# Nanobody replacements against a SnoaL-like domain-containing protein

Target sequence: MLDRAGYERYLAAFNARDYDGVADFYVDPPRMEFFGIVITTREELKAFYAWLHSCVKETVSIHNFAASDTATAVDAIVRIEALRDLTRDELDAKGATGFFPIRAGEVQEIRQFIFYTTRAGQIEKVECALPPPLAA

Starting nanobody, numbered sequentially like the target: DVQLVESGGGVVQPGGSLRLSCVASGYDSTILLMGWYRQAPGKEREKVAHINYLGSTDYADSAKGRFTISRDESKNTVYLQMNSLRPEDTAAYYCRALFYMKGDEYWGQGTLVTVSS

A model of the two together, with the target as the first chain:
């Protein structure tokens, strides 16, 4: 099971930009699918996040957490502060078709559901979705 | 079709106030972010202020303490209250929005603000 303590260690590796450490939480090869991006190798994982984090500061806050032997589910707020413009054209060229354009200095905070398919505490697949708006 | 319509621009003396409005229409999903950018002659477009669907606001340093962004109860209209205006605030002011089910940014056509004595 990838429980809360294990997931916090995963996020700590991510926040330290230790992408070798991040990849070690995954089966080999990893599988990540989110907002148009598909990552299927360790090299793709490292290259994508090196590029993304050269453009933005990213912070994940956990609002809610659930885990079982086969899944970890996170209700998260993802805060992205742009260091430079990321335009629709540049995002599309990277395959990030579900990412929103962002302008230098802008902060986007978007609630996301992040679902991890797991086996024996390792991540087999990651999927993300934007939840529907909360009723007023 | 999504439309963002700005209003409230005009000519004002230094130290004066203006209130800009942006009304969003033609969308079929939640507005995730609405806010304001400005562009002065010969300069790049820059952030002024925005408000997101979680109620969080964000201001450029140049706007803090003088400008206030707010949103109406229906959440389809945002306002920029601009106080203590300076000649440096002279620019075209543009509304920008992001929508839940749309993957692109949307812009209004702009409203002109001129601060001169």
């Amino acid at each position: 099971m990838l429980d809360r303590a294990g997931y916090e260690r995963y996020l700590a590796a991510f926040n330290a930009r230790d992408y070798d450490g991040v990849a070690d939480f995954y089966v080999d090869p990893p599988r990540m699918e989110f907002f148009g991006i598909v990552i299927t190798t360790r090299e793709e994982l490292k290259a994508f996040y090196a590029w993304l984090h050269s453009c933005v500061k990213e912070t994940v806050s956990i609002h809610n957490f659930a885990a079982s032997d086969t899944a970890t589910a996170v209700d998260a707020i993802v805060r992205i502060e742009a260091l430079r413009d990321l335009t629709r054209d540049e995002l599309d060229a990277k395959g990030a078709t579900g990412f929103f354009p962002i302008r230098a200095g802008e902060v986007q905070e978007i609630r996301q559901f992040i679902f991890y398919t797991t086996r024996a505490g390792q991540i087999e697949k990651v999927e993300c979705a934007l939840p529907p708006p909360l009723a007023a | 079709d999504v439309q963002l319509v700005e209003s409230g621009g005009g000519v004002v003396q230094p130290g004066g106030s203006l209130r800009l409005s942006c009304v969003a229409s033609g969308y079929d999903s939640t507005i995730l972010l609405m806010g304001w950018y400005r562009q002065a002659p010969g300069k790049e477009r820059e952030k002024v202020a925005h408000i997101n669907y979680l109620g969080s606001t964000d201001y450029a340093d140049s706007a803090k303490g003088r400008f206030t962004i707010s949103r109406d109860e229906s959440k389809n209209t945002v306002y920029l209250q601009m106080n203590s205006l300076r000649p440096e605030d002279t620019a075209a002011y543009y509304c920008r929005a992001l929508f839940y089910m749309k993957g692109d940014e949307y812009w209004g056509q702009g409203t002109l603000v001129t601060v001169s004595s």

All structures and binding effects here are computed predictions that still await experimental testing.

## T30→I/L32→I

The double replacement T30→I/L32→I in the nanobody's CDR1 is predicted to weaken binding greatly. In the starting design, T30 rests against target P133 and L32 against target F100. The mutant cannot be placed reliably on the target. Isoleucine branches closer to the backbone than leucine and lacks threonine's hydroxyl, so either change could disturb the loop. The starting design remains the parent sequence.

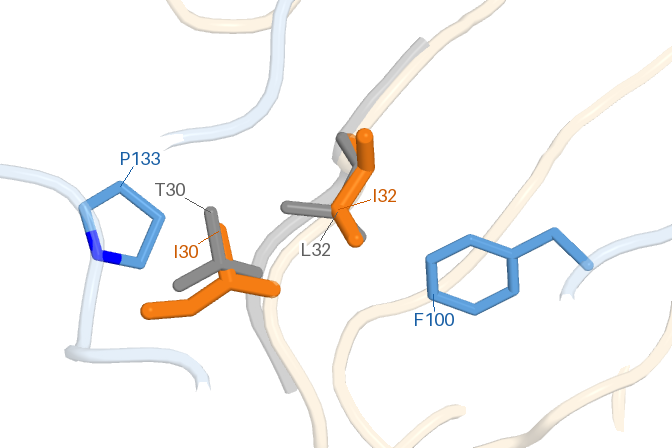
T30→I/L32→I near target F100 and P133, with old side chains in gray, new ones in orange and target residues in blue. Dashes in these pictures mark polar contacts in a single prediction; some don't hold up in repeat predictions, and the text doesn't count them.

## D58→G

With D58→G in CDR2, predicted binding is essentially unchanged. The aspartate touches target V107, whereas glycine makes no consistent contact. Binder N52 gains a hydrogen bond to the V107 backbone, and binder L98 loses contact with target F100. These changes may offset one another, or the aspartate may simply contribute little. The parent sequence keeps D58.

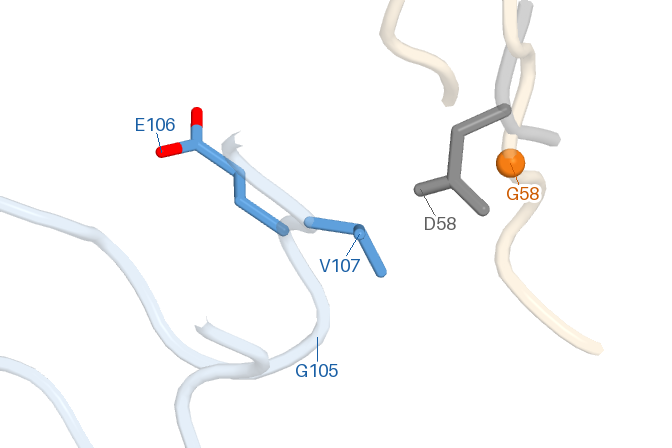
D58→G beside target G105, E106 and V107.

## R96→E

Predicted binding is sharply reduced by R96→E in CDR3. The arginine forms a salt bridge with target E106 and a hydrogen bond to the backbone of target P101, while lying against the like-charged target R103. No dependable binding mode emerges for the mutant. Glutamate might suit R103, but it cannot donate that hydrogen bond and would face another acid in E106, which probably matters more. R96 stays.

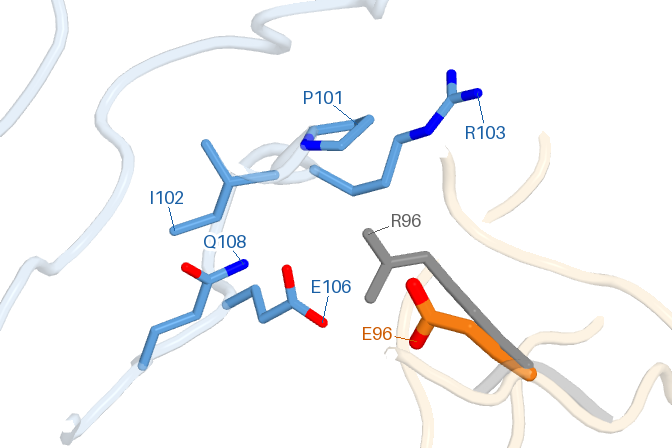
R96→E, overlaid on the parent's pose, with target P101, R103 and E106.

## L98→G

The CDR3 replacement L98→G improves predicted binding. Leucine lies against target F100, which glycine only grazes, and the nanobody shifts on the target. Binder L33 now reaches F100, N52 hydrogen-bonds to the backbone of target V107, and T30 moves from target P133 to L130. Framework K47 loses its contacts with target G105.

Removing a hydrophobic side chain usually costs packing, but here the extra room or flexibility may let neighboring residues seat better. This mutant becomes the parent sequence.

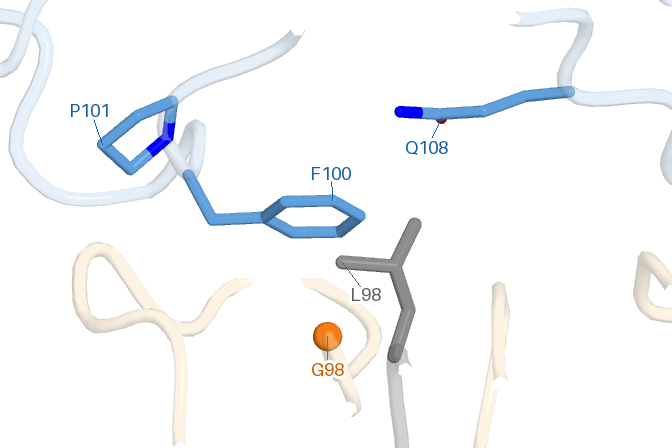
L98→G near target F100, P101 and Q108.

## L54→I/R96→K

Combining L54→I in CDR2 with R96→K in CDR3 is predicted to weaken binding substantially. Of leucine's partners, target I77, E109 and I110, isoleucine retains only E109. Lysine keeps the positive charge but only brushes target E106, without arginine's salt bridge or its hydrogen bond to target P101.

Binder N52 and S56 also lose hydrogen bonds to E109, and Y37 leaves target R103, although binder K102 gains a backbone bond with target G98. Both replacements look chemically conservative, yet both shed contacts, so neither can be singled out. The pair is dropped.

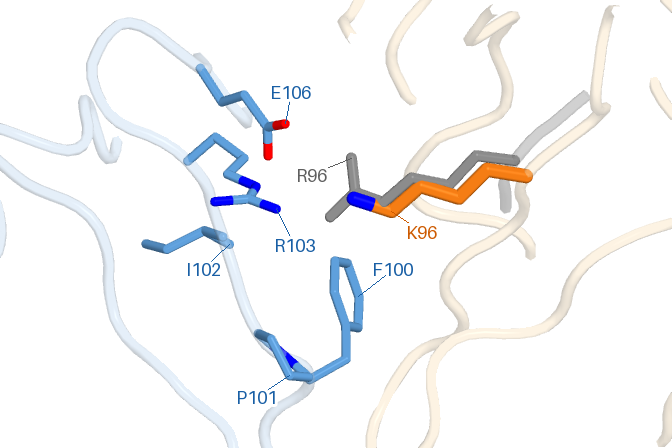
R96→K with target P101, R103 and E106.

## L33→F

L33→F in CDR1 brings a large reduction in predicted binding. Leucine contacts target F100 and E106, while phenylalanine contacts F100 and Q108. Elsewhere, binder K47, Y100 and W107 gain contacts with target G105, F35 and R103, respectively. However, binder N52 and K102 lose hydrogen bonds to the backbones of target V107 and F100. The larger ring may push these partners out of alignment, at a cost the new contacts do not repay. L33 is retained.

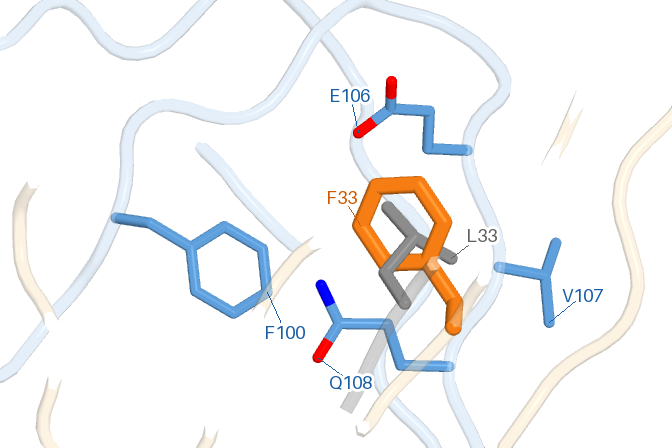
L33→F among target F100, E106 and Q108.

## E105→Q

Predicted binding falls steeply with E105→Q in CDR3. The glutamate sits against target P101 and forms a salt bridge with target R103, whereas the mutant's placement is uncertain. Glutamine has nearly the same size and shape but is neutral, which points to the negative charge as the important feature. The parent sequence keeps E105.

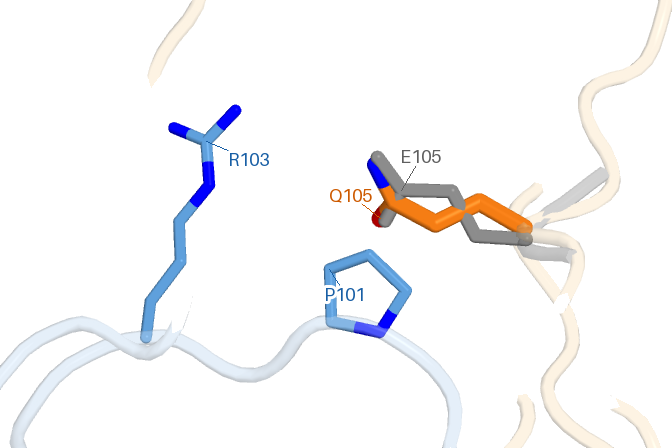
E105→Q next to target P101 and R103.

## H50→Y

H50→Y in CDR2 is predicted to strengthen binding. In the parent sequence, histidine contacts target E106. Tyrosine preserves that contact and adds a hydrogen bond to the backbone of target V107. Its longer reach plausibly brings a hydroxyl to the target strand while the ring stays against E106. The parent sequence now carries Y50 along with G98.

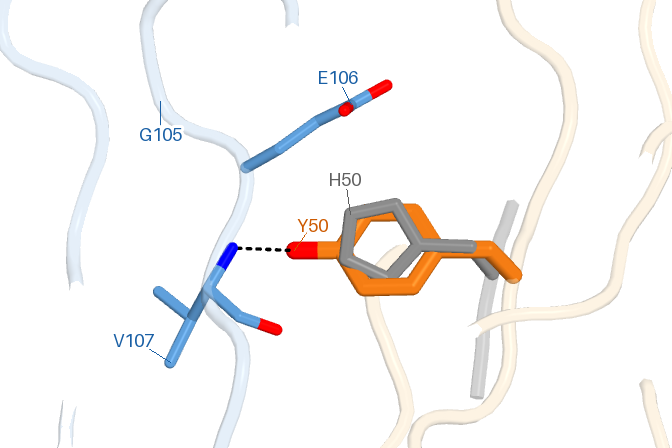
H50→Y alongside target G105, E106 and V107.

## Y100→F

Predicted binding is reduced by Y100→F in CDR3. Both rings lie against target L130, and the contact that disappears is elsewhere, between binder Y53 and target I110. Since the replacement removes only a hydroxyl, that group may help position this side of the interface, though the contact changes do not show how. Tyrosine stays.

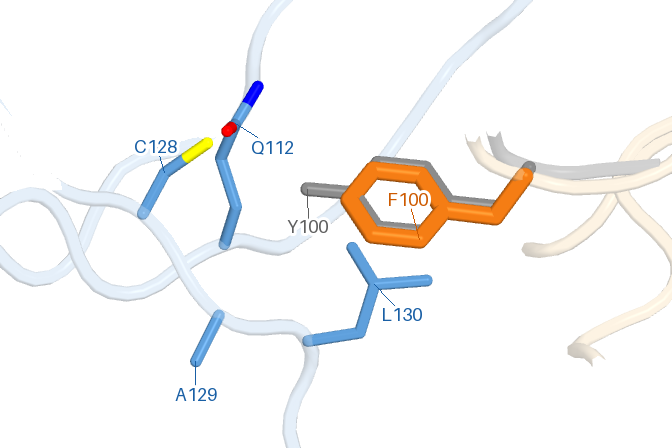
Y100→F near target Q112, C128 and L130.

## R96→H

The CDR3 replacement R96→H is predicted to weaken binding severely. Arginine's salt bridge to target E106 and hydrogen bond to target P101 give way to a complex that cannot be modelled with confidence. Histidine is shorter and mostly neutral. Together with the glutamate and lysine mutants, this suggests a need for arginine's long, positively charged side chain, able to donate hydrogen bonds in several directions. R96 is kept.

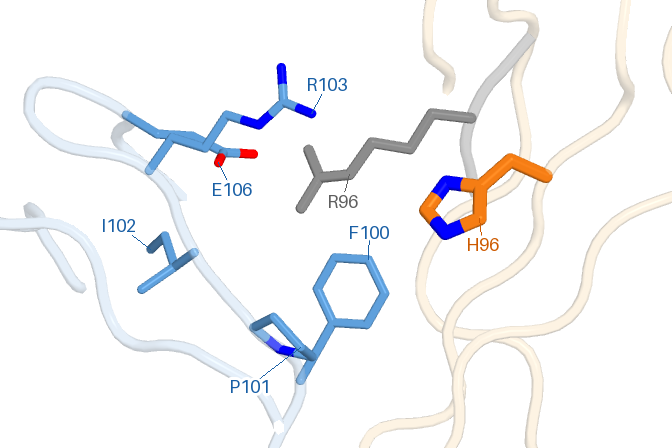
R96→H with target P101, R103 and E106.

## E105→Y

With E105→Y in CDR3, predicted binding is much reduced. Glutamate engages target P101 and R103, but the tyrosine mutant finds no convincing position on the target. An aromatic ring can in principle stack against proline or arginine. Here that seems a poor substitute for the salt bridge, consistent with the glutamine result. The replacement is discarded.

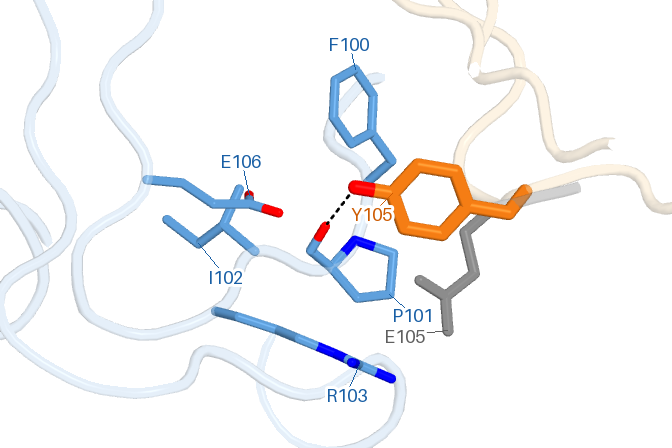
E105→Y beside target F100, P101 and R103.

## L54→F/G103→S

L54→F in CDR2 together with G103→S in CDR3 greatly reduces predicted binding. In the parent sequence, L54 contacts target I77 and E109, and the G103 backbone hydrogen-bonds to target R88 and the T97 backbone. The mutant has no trustworthy pose. Phenylalanine may crowd the target strands, or serine may alter the loop's shape, and the pairing leaves the cause open. Neither is carried forward.

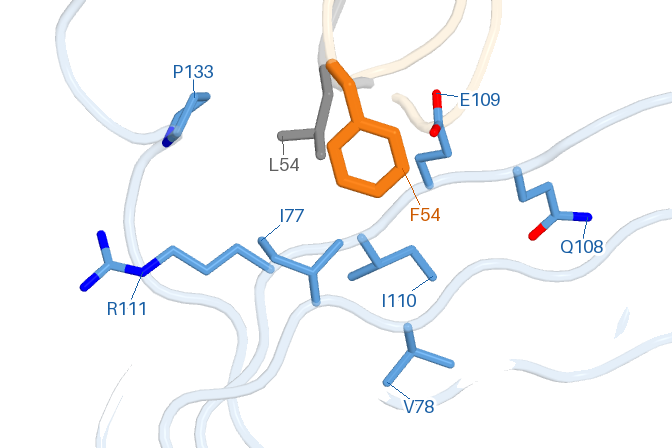
L54→F, overlaid on the parent's pose, with target I77, E109 and I110.

## L32→A

Shortening a CDR1 side chain with L32→A is predicted to weaken binding markedly. Alanine still touches target F100, as leucine does, and binder Y100 even gains contacts with target F35 and I110. The contact pattern alone therefore does not explain the drop. A methyl group probably fills the space beside the aromatic ring less well. The earlier isoleucine mutant, though not a single replacement, hints that shape matters too. L32 remains.

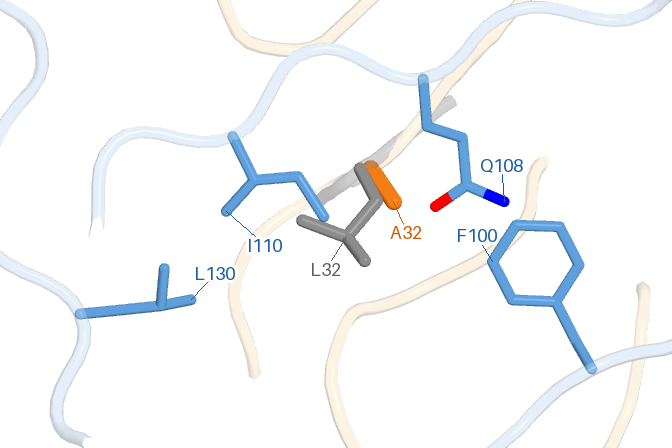
L32→A near target F100, Q108 and I110.

## Y53→L/F99→S

Predicted binding is far weaker after Y53→L in CDR2 and F99→S in CDR3. Y53 lies against target I110 and P133 and hydrogen-bonds to the P131 backbone, while binder F99 has only marginal contact with target F100. The mutant's orientation is unresolved. Leucine cannot supply tyrosine's ring or hydroxyl, but F99 may support its own loop, so either loss could be responsible. Both aromatic residues stay.

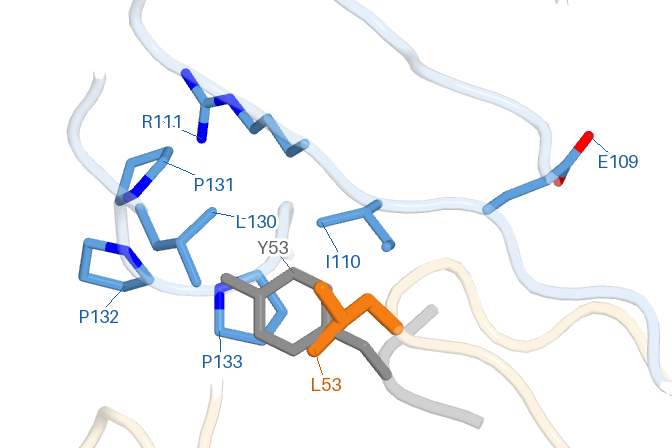
Y53→L with target I110, P131 and P133.

## S56→R/G103→P

Pairing S56→R in CDR2 with G103→P in CDR3 improves predicted binding. Serine's hydrogen bond to target E109 is lost, and arginine instead lies against target V107, despite approaching the like-charged target R79. Proline preserves glycine's backbone hydrogen bond to target R88 and trades the backbone bond with target T97 for packing against that residue. Binder M101 also gains contact with target G98.

Arginine's long aliphatic stem may cover V107, and proline may stiffen CDR3 in a useful shape. Their separate contributions are unknown, and both enter the parent sequence.

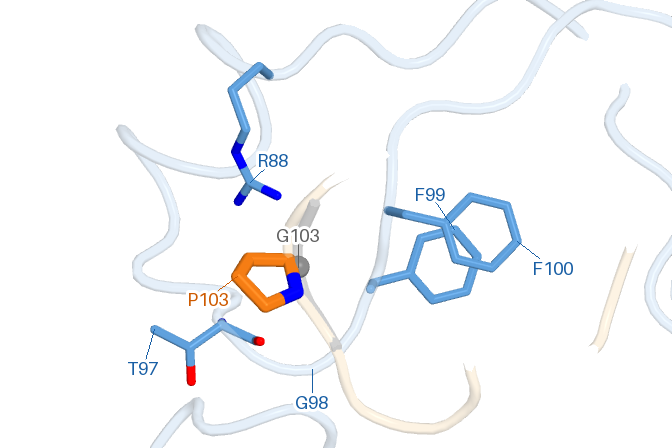
G103→P near target R88, T97 and G98.

## L32→Q/L54→N

L32→Q in CDR1 with L54→N in CDR2 is predicted to weaken binding considerably. L32 contacts target F100, and L54 contacts target I77, E109 and I110. With amides at both positions, no well-defined complex is obtained. Polar groups are costly to bury against largely hydrophobic surfaces, which could explain the result at either site. Both leucines are retained.

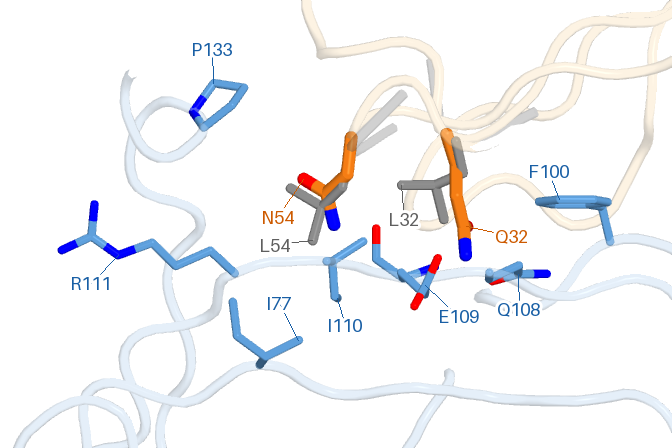
L32→Q/L54→N, overlaid on the parent's pose, with target I77, F100, E109 and I110.

## E105→F

E105→F in CDR3 causes a large drop in predicted binding. Glutamate's contact with target P101 and salt bridge with target R103 have no clear counterpart, because the mutant cannot be positioned reliably. Glutamine, tyrosine and phenylalanine differ in size and polarity, but all lack the negative charge, making its loss the likeliest shared cause. The parent sequence stands.

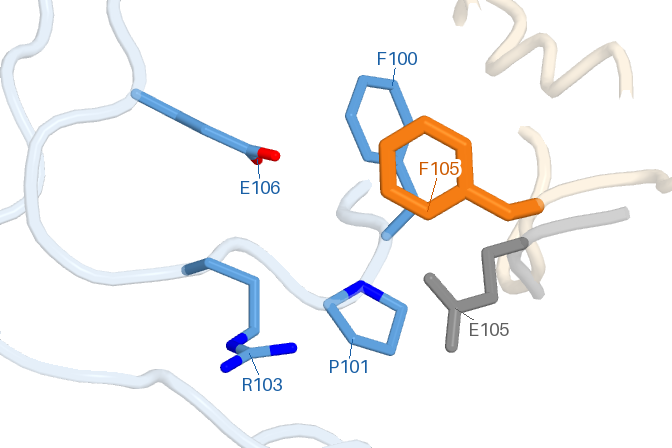
E105→F beside target P101 and R103.

## The best design and what this target favors

The best design carries H50→Y/S56→R/L98→G/G103→P. Its predicted binding is greatly improved over the start, and its interface is modelled with confidence.

Final nanobody: DVQLVESGGGVVQPGGSLRLSCVASGYDSTILLMGWYRQAPGKEREKVAYINYLGRTDYADSAKGRFTISRDESKNTVYLQMNSLRPEDTAAYYCRAGFYMKPDEYWGQGTLVTVSS

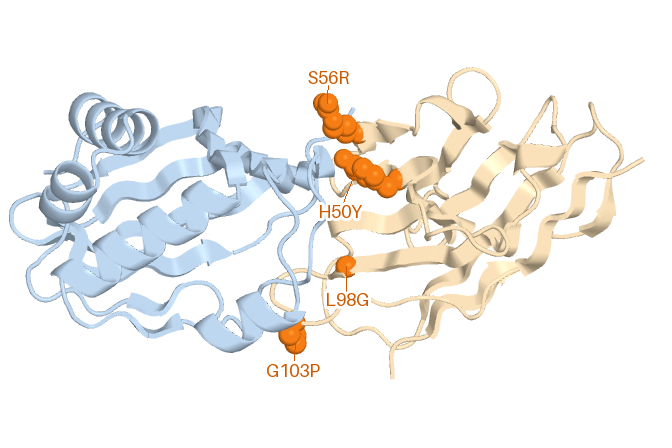
The whole final complex, with the target in pale blue, the binder in pale orange and side chains that differ from the start as orange spheres.

The predictions favor complementary charges at the target's P101–E106 segment: arginine at binder position 96 for E106 and the P101 backbone, and glutamate at 105 for R103. Around target F100, they favor leucine at binder positions 32 and 33, with glycine at 98 apparently leaving room for a better fit.

Along the target's V107–I110 strand, binder Y50 and N52 supply hydrogen bonds to the V107 backbone, while L54 covers I77 and I110. Binder Y53 reaches target P131 and P133, and binder Y100 contacts target L130 and, in the final model, hydrogen-bonds to Q112. Tyrosine is preferred to phenylalanine at 100. The case for Y53 and L54, like that for R56 and P103, rests on paired replacements. Position 58 tolerates losing its side chain.

The predictions argue against removing the charge at binder position 96 or 105, shrinking L32 or enlarging L33. They also caution against assuming that a similar side chain will serve, or that more contacts mean a better design.